# Side-chain substitutions in a minibinder for the exodeoxyribonuclease 7 small subunit

The starting design is a helical minibinder of 86 residues, and it has no reliably predicted position on its target, the small subunit of exodeoxyribonuclease 7 from Idiomarina. All structures and outcomes here are computed rather than measured, so real binding may differ.

Target sequence: MSEQQKAPSFEQALEELESLVNELEHGELPLEKSLEKFEKAIQLARTSQQQLQQAEQKVTTLMAAQEVSADKDNGDVM

Starting design: SQAAIEADYQRKLAALKAEEAAAKAEVVREGRKTGDLVDMAKKLSIVSLKIAIKIIVLYFEKIIESEENVLEIMDELFGGANANHN

Modelled complex:
Amino acid sequence: MSEQQKAPSFEQALEELESLVNELEHGELPLEKSLEKFEKAIQLARTSQQQLQQAEQKVTTLMAAQEVSADKDNGDVM
Amino acid sequence: SQAAIEADYQRKLAALKAEEAAAKAEVVREGRKTGDLVDMAKKLSIVSLKIAIKIIVLYFEKIIESEENVLEIMDELFGGANANHN
């Protein structure tokens, strides 16, 4: 499973982020290990934010196209 | 209403940014007293991560509350490899 790691789902990424933050804050890790976990956490946060923005953008684009189509349907009043 | 949802999001976002600034200022004050710059950098990074997670969750809550296609958004974000259609 870890060898086949793909981008995690949004929920999985958030859960892992919370776990990484807790471990960093309370784990008393050596500096080197702390830096490794910070880097992983930053990558997860960026990926999660991009996933959300992409999902919202897709919906926004579809809603704009639907609004244009609805406007044409009502535009027979020429 | 969408305008009300967006206004609430912006207010909460501004509150998170203020929380981040206050927490970072406290970390800096502590670090100046101890002189431990590595510990200060670690703590500043932890604050940034905690706030980033809260912002991501806040943004998710906004789009869920405002979108008619909630099920499709959730399926796309949570559904995994097998959820292509329907």

Each mutant is built on the template, the best design so far, and is compared with it. Substitutions are always in the binder, and lie in its second helix unless noted.

## 1. K50E and E76M

Binder K50 reverses its charge and E76 becomes a hydrophobic methionine; neither has contacts that can be assigned. The mutant ranks lower than the starting design. Its placement is also uncertain, so no contact explains the loss.

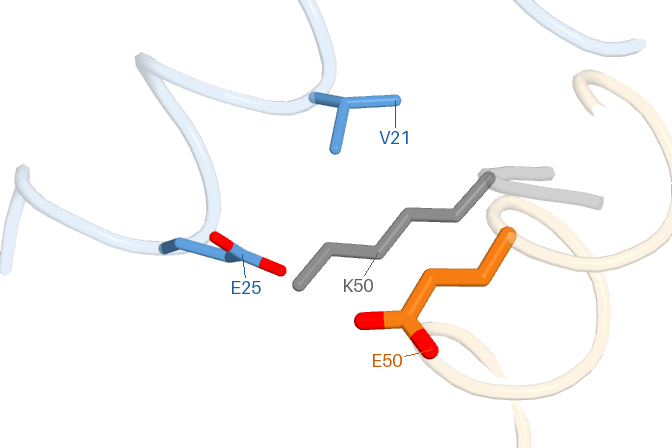
K50E near target V21 and E25, with the old side chain in gray, the new one in orange and target residues in blue. Each close-up shows one of several predicted models, with close polar atoms joined by dashes; a bond that most other predictions lack is treated as absent in the text.

## 2. S45Y and I63H

Rings replace the small S45 and the aliphatic I63, whose partners are undefined. The modelled interaction gets weaker. The binder still finds no settled position, and the two effects cannot be separated.

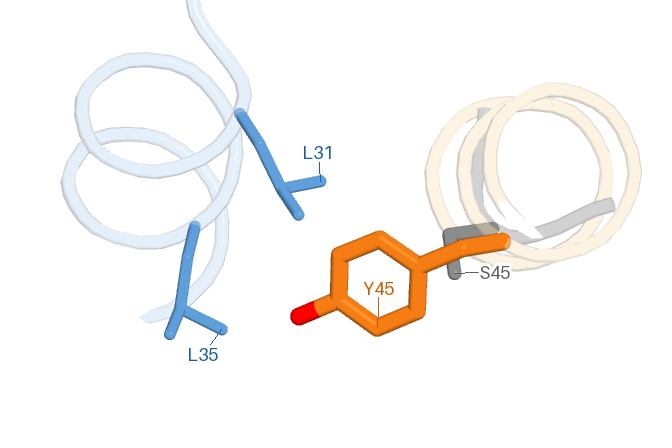
S45Y near target L31 and L35, with the old binder laid onto the new pose.

## 3. V38L and I46L

Binder V38 and I46, both without known partners, become leucine, which moves the branch of each side chain away from the backbone. The result is a predicted loss. There is no dependable structure from which to infer a cause.

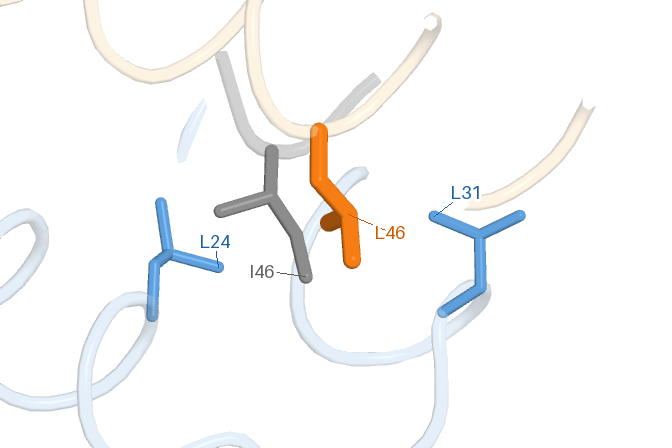
I46L near target L24 and L31, with the old binder superimposed on the new pose.

## 4. I46V and L49I

Binder I46 loses a methyl group and L49 changes its branching, again with no established contacts to consult. This conservative pair ranks lower. How the chains meet remains unresolved, as does the reason.

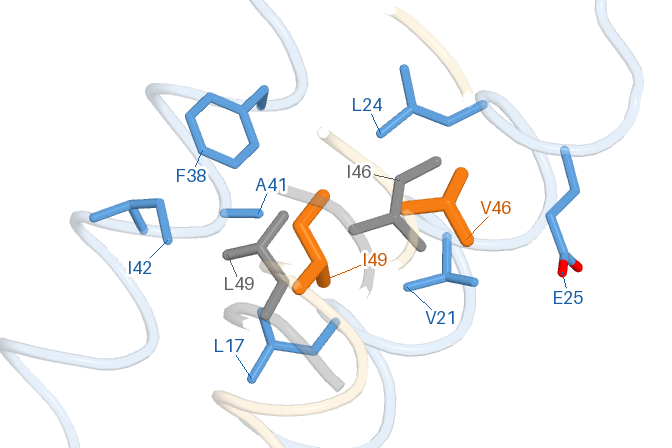
L49I and I46V among target residues including V21, L24, E25 and F38.

## 5. K50G and F78Y

Binder K50 loses its side chain and F78 acquires a hydroxyl; neither has a defined partner. The modelled interaction weakens, and the placement stays doubtful. Glycine tends to destabilize helices, which may contribute, but this pair cannot show it.

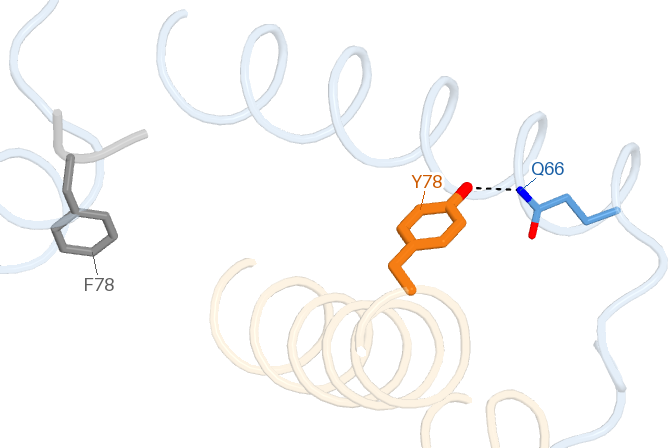
F78Y near target Q66, with the old binder overlaid on the new pose.

## 6. I56L and V57K

The neighbours I56 and V57, with no assignable contacts in the starting design, become leucine and lysine. The predicted gain is large, and this mutant becomes the template.

The binder now takes a defined position, with its second helix along the target's helices. L56 nestles among target L14, A45, S48 and Q49, while K57 lies against target L14 and forms a salt bridge with E18. Leucine probably fits this pocket better, and lysine offers both a hydrocarbon stem and a complementary charge. Both also favor helices more than the beta-branched residues they replace. Neither can be credited alone.

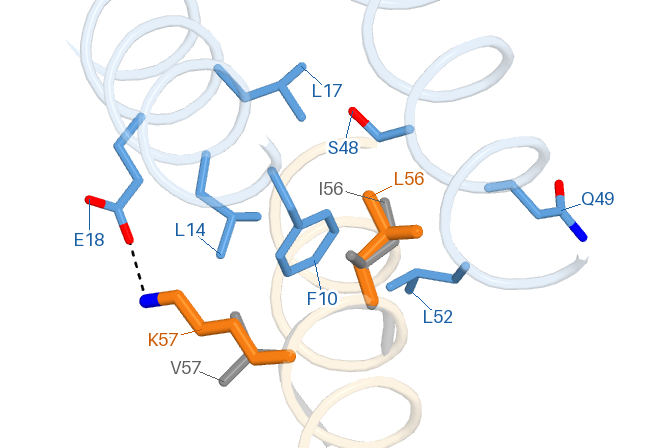
I56L and V57K with target residues including L14, E18, S48 and Q49.

## 7. S45W and I63F

In the template, S45 touches target F38, and I63 sits against target L52, A55 and E56. With both made aromatic, the mutant ranks far lower.

W45 reaches target L31 and L35 as well as F38, F63 loses target L52, and the binder shifts. Binder I73 and F78 pick up target V59 and F10, respectively, but Q2 leaves target M63, and Y59 and K62 lose their contacts with target E56. The rings may be too bulky for the original alignment.

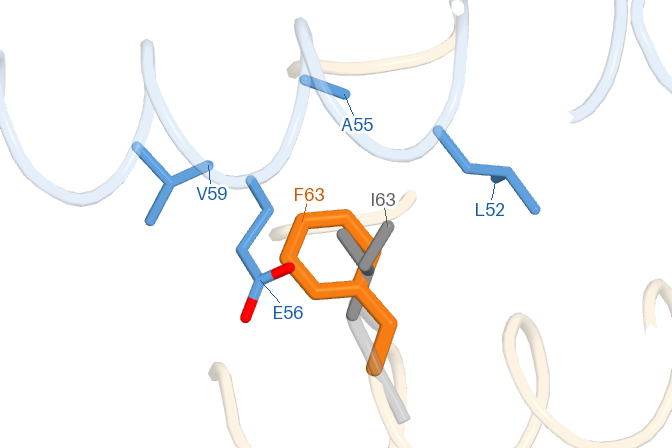
I63F beside target L52, A55, E56 and V59.

## 8. Q2K and I46W

Q2, in the binder's first helix, rests on target M63, and I46 meets target L24 and E25. Substituting lysine and tryptophan makes the modelled interaction much weaker.

The binder adopts a different pose, in which K2 forms a salt bridge with target E56 and W46 lies on target P30 and L31. Tryptophan may not fit where isoleucine sits, or the new charge may favor a poorer arrangement.

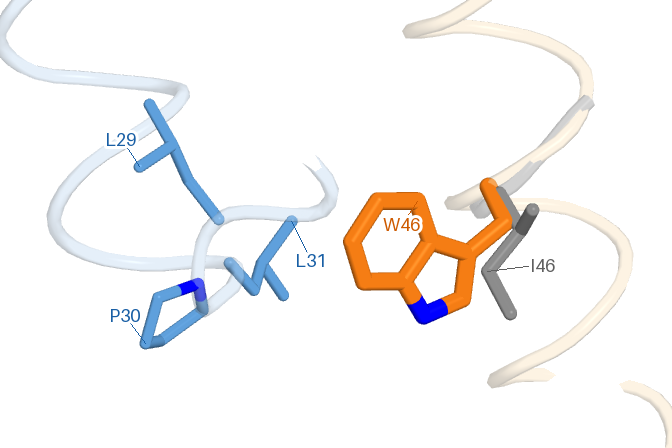
I46W near target L29, P30 and L31, with the old binder laid onto the new pose.

## 9. I53T and F60I

Binder I53, against target L17 and E18, becomes a smaller, polar threonine. F60, against target F10 and L52, becomes isoleucine. A large predicted loss follows, and the binder can no longer be placed reliably. Reduced hydrophobic packing in the middle of the interface is a possible cause, though no contacts are available to confirm it.

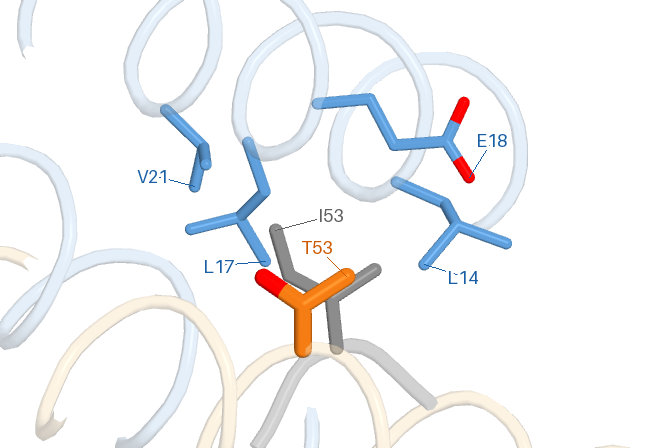
I53T beside target L14, L17, E18 and V21.

## 10. L56M and I63W

Methionine replaces L56 in the pocket of target L14, A45, S48 and Q49, and tryptophan replaces I63 at target L52, A55 and E56. The mutant ranks far below the template.

M56 trades target S48 for F10, and W63 trades target L52 for V59. The binder slips, losing the K62 salt bridge and the contacts of Q2 with target M63 and V70 with target L62. The longer side chains plausibly displace the helix.

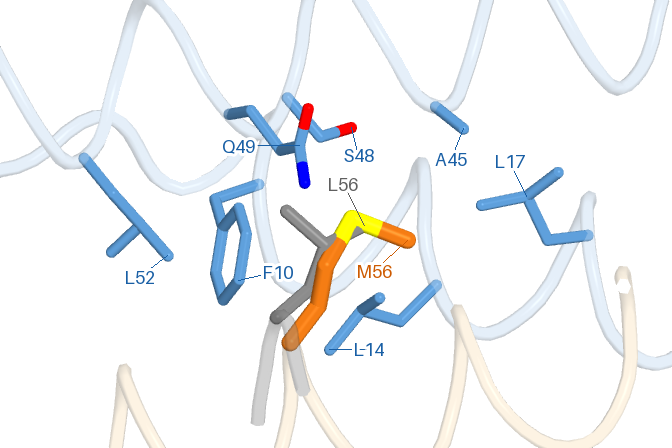
L56M among target residues including F10, L14, A45 and Q49.

## 11. Q2I and I46Y

Binder Q2, on target M63, becomes isoleucine, and I46, on target L24 and E25, becomes tyrosine. The modelled interaction gets much weaker, and the pose becomes uncertain. Together with mutant 8, this suggests that position 46 has little room for a ring, although both mutants also replace Q2.

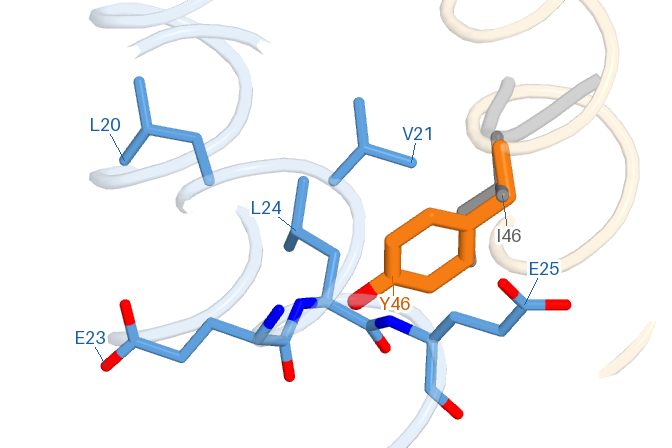
I46Y near target V21, L24 and E25, with the mutant laid onto the earlier design's pose.

## 12. K62Y and E67R

Binder K62 forms a salt bridge with target E56, and E67 leans on target V59. With tyrosine and arginine in their places, the design ranks higher, and both substitutions are carried forward.

Y62 only grazes target E56, while R67 keeps the contact with target V59. The salt bridge therefore seems dispensable here. Arginine may suit the nearby negative charge better than glutamate, but the contacts themselves do not explain the gain.

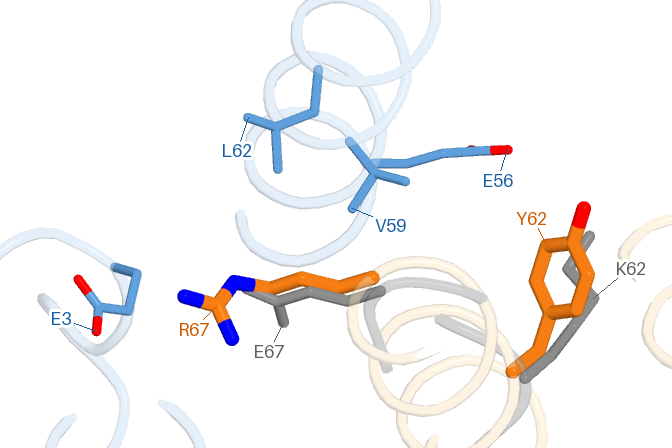
E67R and K62Y with target E3, E56, V59 and L62.

## 13. I53E and I63Y

Glutamate replaces I53 beside target L17 and E18, and tyrosine replaces I63 beside target L52, A55 and E56. The predicted loss is large, leaving no trustworthy pose. E53 would bring a negative charge close to target E18 and a hydrophobic surface, and the ring at 63 may add crowding.

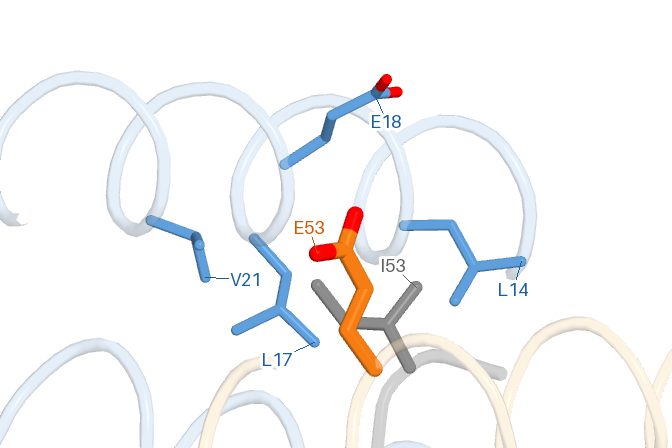
I53E beside target L14, L17, E18 and V21.

## 14. K42Q and V70M

Binder K42, which has no consistent target partner, becomes glutamine. V70, which touches target L62 and M63, becomes methionine. The mutant ranks far lower, and its position on the target is unclear. Methionine may be too long for the valine site, or the lysine's charge may matter at a distance.

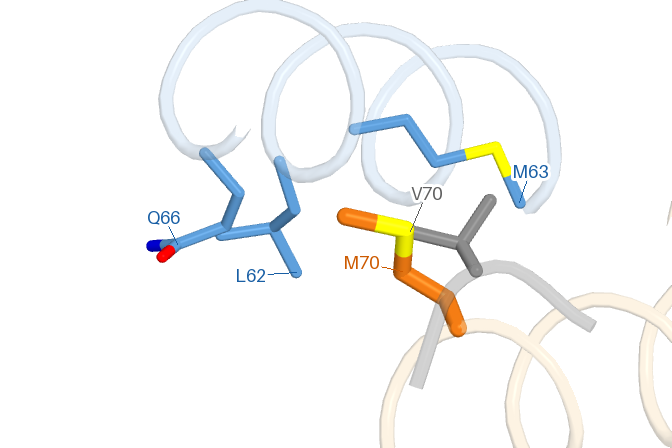
V70M beside target L62, M63 and Q66.

## 15. F60A and I73K

Binder F60, on target F10 and L52, shrinks to alanine, and I73, on target Q66, becomes lysine. The modelled interaction gets stronger, making this the new template.

A60 still touches target F10 and L52, and K73 still meets target Q66. A methyl group may let the helices sit together more comfortably than a ring does, and lysine may suit the polar glutamine better. Either could account for the gain.

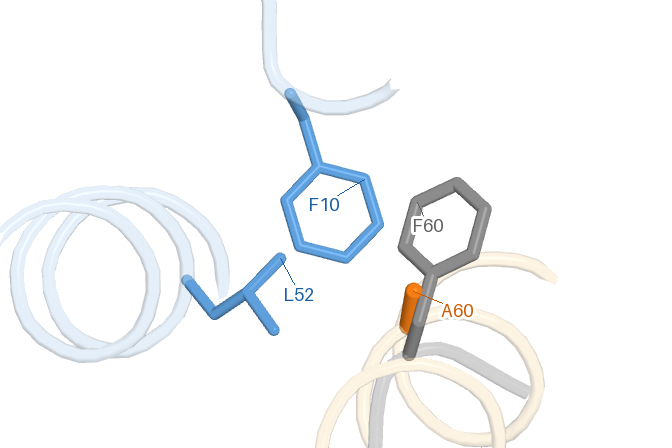
F60A beside target F10 and L52.

## 16. R67L and L77K

Leucine replaces R67 at target V59, and lysine replaces L77, which only brushes target Q66, S69 and A70. The ranking is essentially unchanged, and the template stays.

L67 keeps the contact with target V59. K77 forms a salt bridge with target D73, but binder K73 and M74 both lose target Q66. These changes at the end of the interface may cancel out.

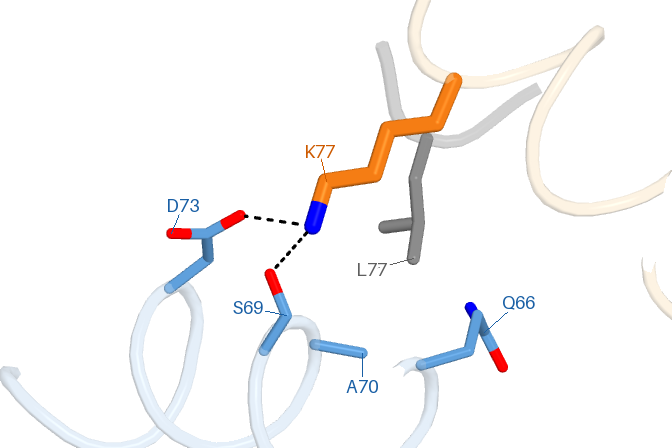
L77K with target Q66, S69, A70 and D73.

## 17. I53V and L56Q

Binder I53, on target L17 and E18, is shortened to valine. L56, now surrounded by target F10, L14, A45, S48 and Q49, becomes glutamine. The modelled interaction weakens sharply.

V53 keeps the same partners. Q56 hydrogen-bonds to target S48 and the backbone of A45 and touches L52, but gives up target F10 and L14. Elsewhere, binder K50 gains packing with target E25 and F78 with target S69, while K42 loses a hydrogen bond to the backbone of target L24 and A60 loses target L52. The new hydrogen bonds apparently do not repay the lost hydrophobic packing, though valine may share the cost.

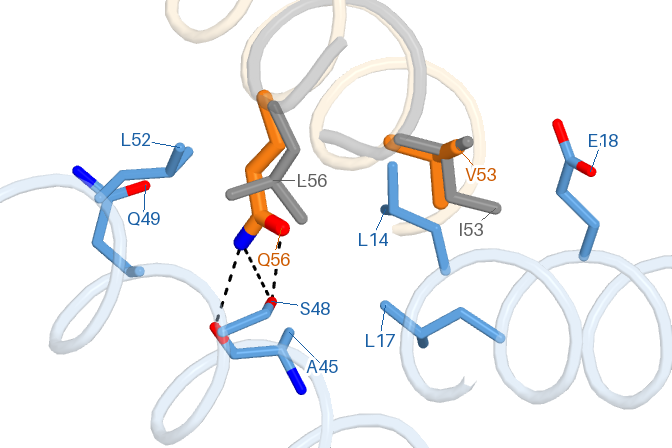
L56Q and I53V among target residues including L14, L17, A45 and S48.

## 18. I53L and I63Y

Binder I53, at target L17 and E18, becomes its isomer leucine, and I63, at target L52, A55 and E56, becomes tyrosine. This brings a large predicted loss and an unsettled pose. Because position 53 stays hydrophobic, suspicion falls on the tyrosine shared with mutant 13, but isoleucine's shape at 53 may also matter.

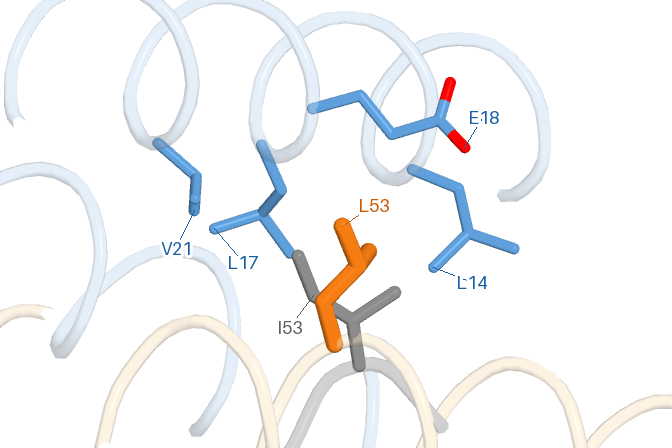
I53L beside target L14, L17, E18 and V21.

## 19. Q2W and L56N

Tryptophan replaces Q2 at target M63, and asparagine replaces L56 among target F10, L14, A45, S48 and Q49. The mutant ranks far lower.

W2 retains target M63. N56 touches only target F10 and L52, and binder A60 again loses target L52. The likelier cause is the short, polar asparagine failing to fill the leucine's pocket.

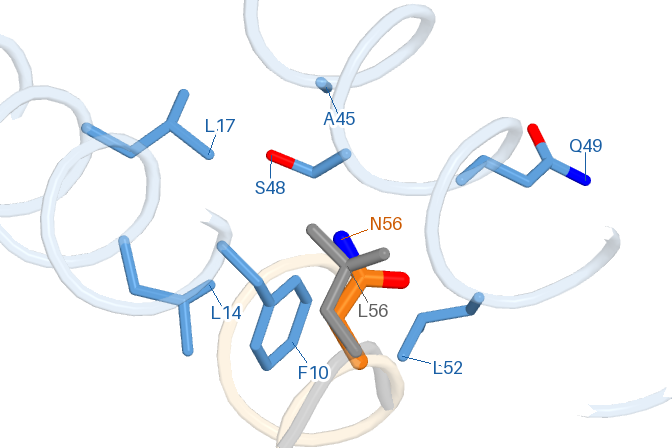
L56N among target residues including F10, L14, A45 and L52.

## The best design and what the predictions favor

Mutant 15 is the best overall, ranking far above the start with a confidently predicted interface. It carries I56L, V57K, F60A, K62Y, E67R and I73K.

Final design: SQAAIEADYQRKLAALKAEEAAAKAEVVREGRKTGDLVDMAKKLSIVSLKIAIKILKLYAEYIIESRENVLEKMDELFGGANANHN

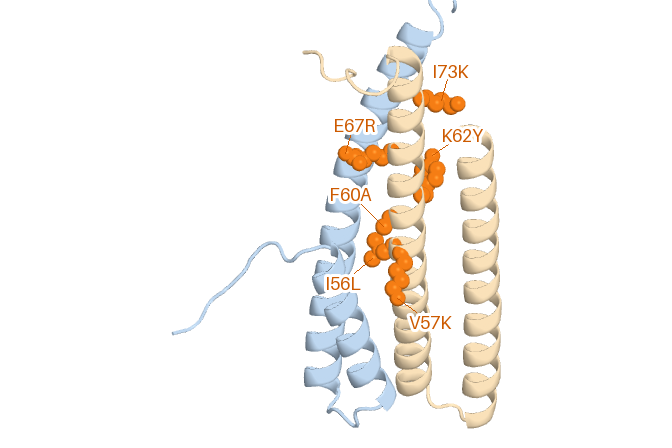
The whole final complex, with the target in pale blue, the binder in pale orange and side chains that differ from the start as orange spheres.

The predictions favor a long helix that lays medium and small hydrophobic side chains along the target's helices. Since every substitution is tested in a pair, preferences at single positions are inferences. At the centre, the favored binder residues are leucine at 56 for the pocket around target F10, L14 and A45, isoleucine at 53 for target L17, and isoleucine at 63 for target L52 and A55. Alanine suffices at 60. Toward one end, binder S45, I46 and L49 cover target V21, L24, F38 and A41. Toward the other, V70 and M74 meet target L62, and Q2 meets target M63.

Along the edges, the modelled complex pairs binder K57 and K50 with target E18 and E25, respectively, while Y59 hydrogen-bonds to target E56 and K42 to the backbone of target L24. Binder positions 62, 67, 73 and 77 appear more tolerant of change.

The predictions argue against polar residues at binder positions 53 and 56, and against aromatic rings at 45, 46 and 63. Even methionine at 56 or 70, or leucine or valine at 53, appears only in mutants with large predicted losses. An added hydrogen bond or salt bridge is not favored when it comes at the expense of the central hydrophobic fit.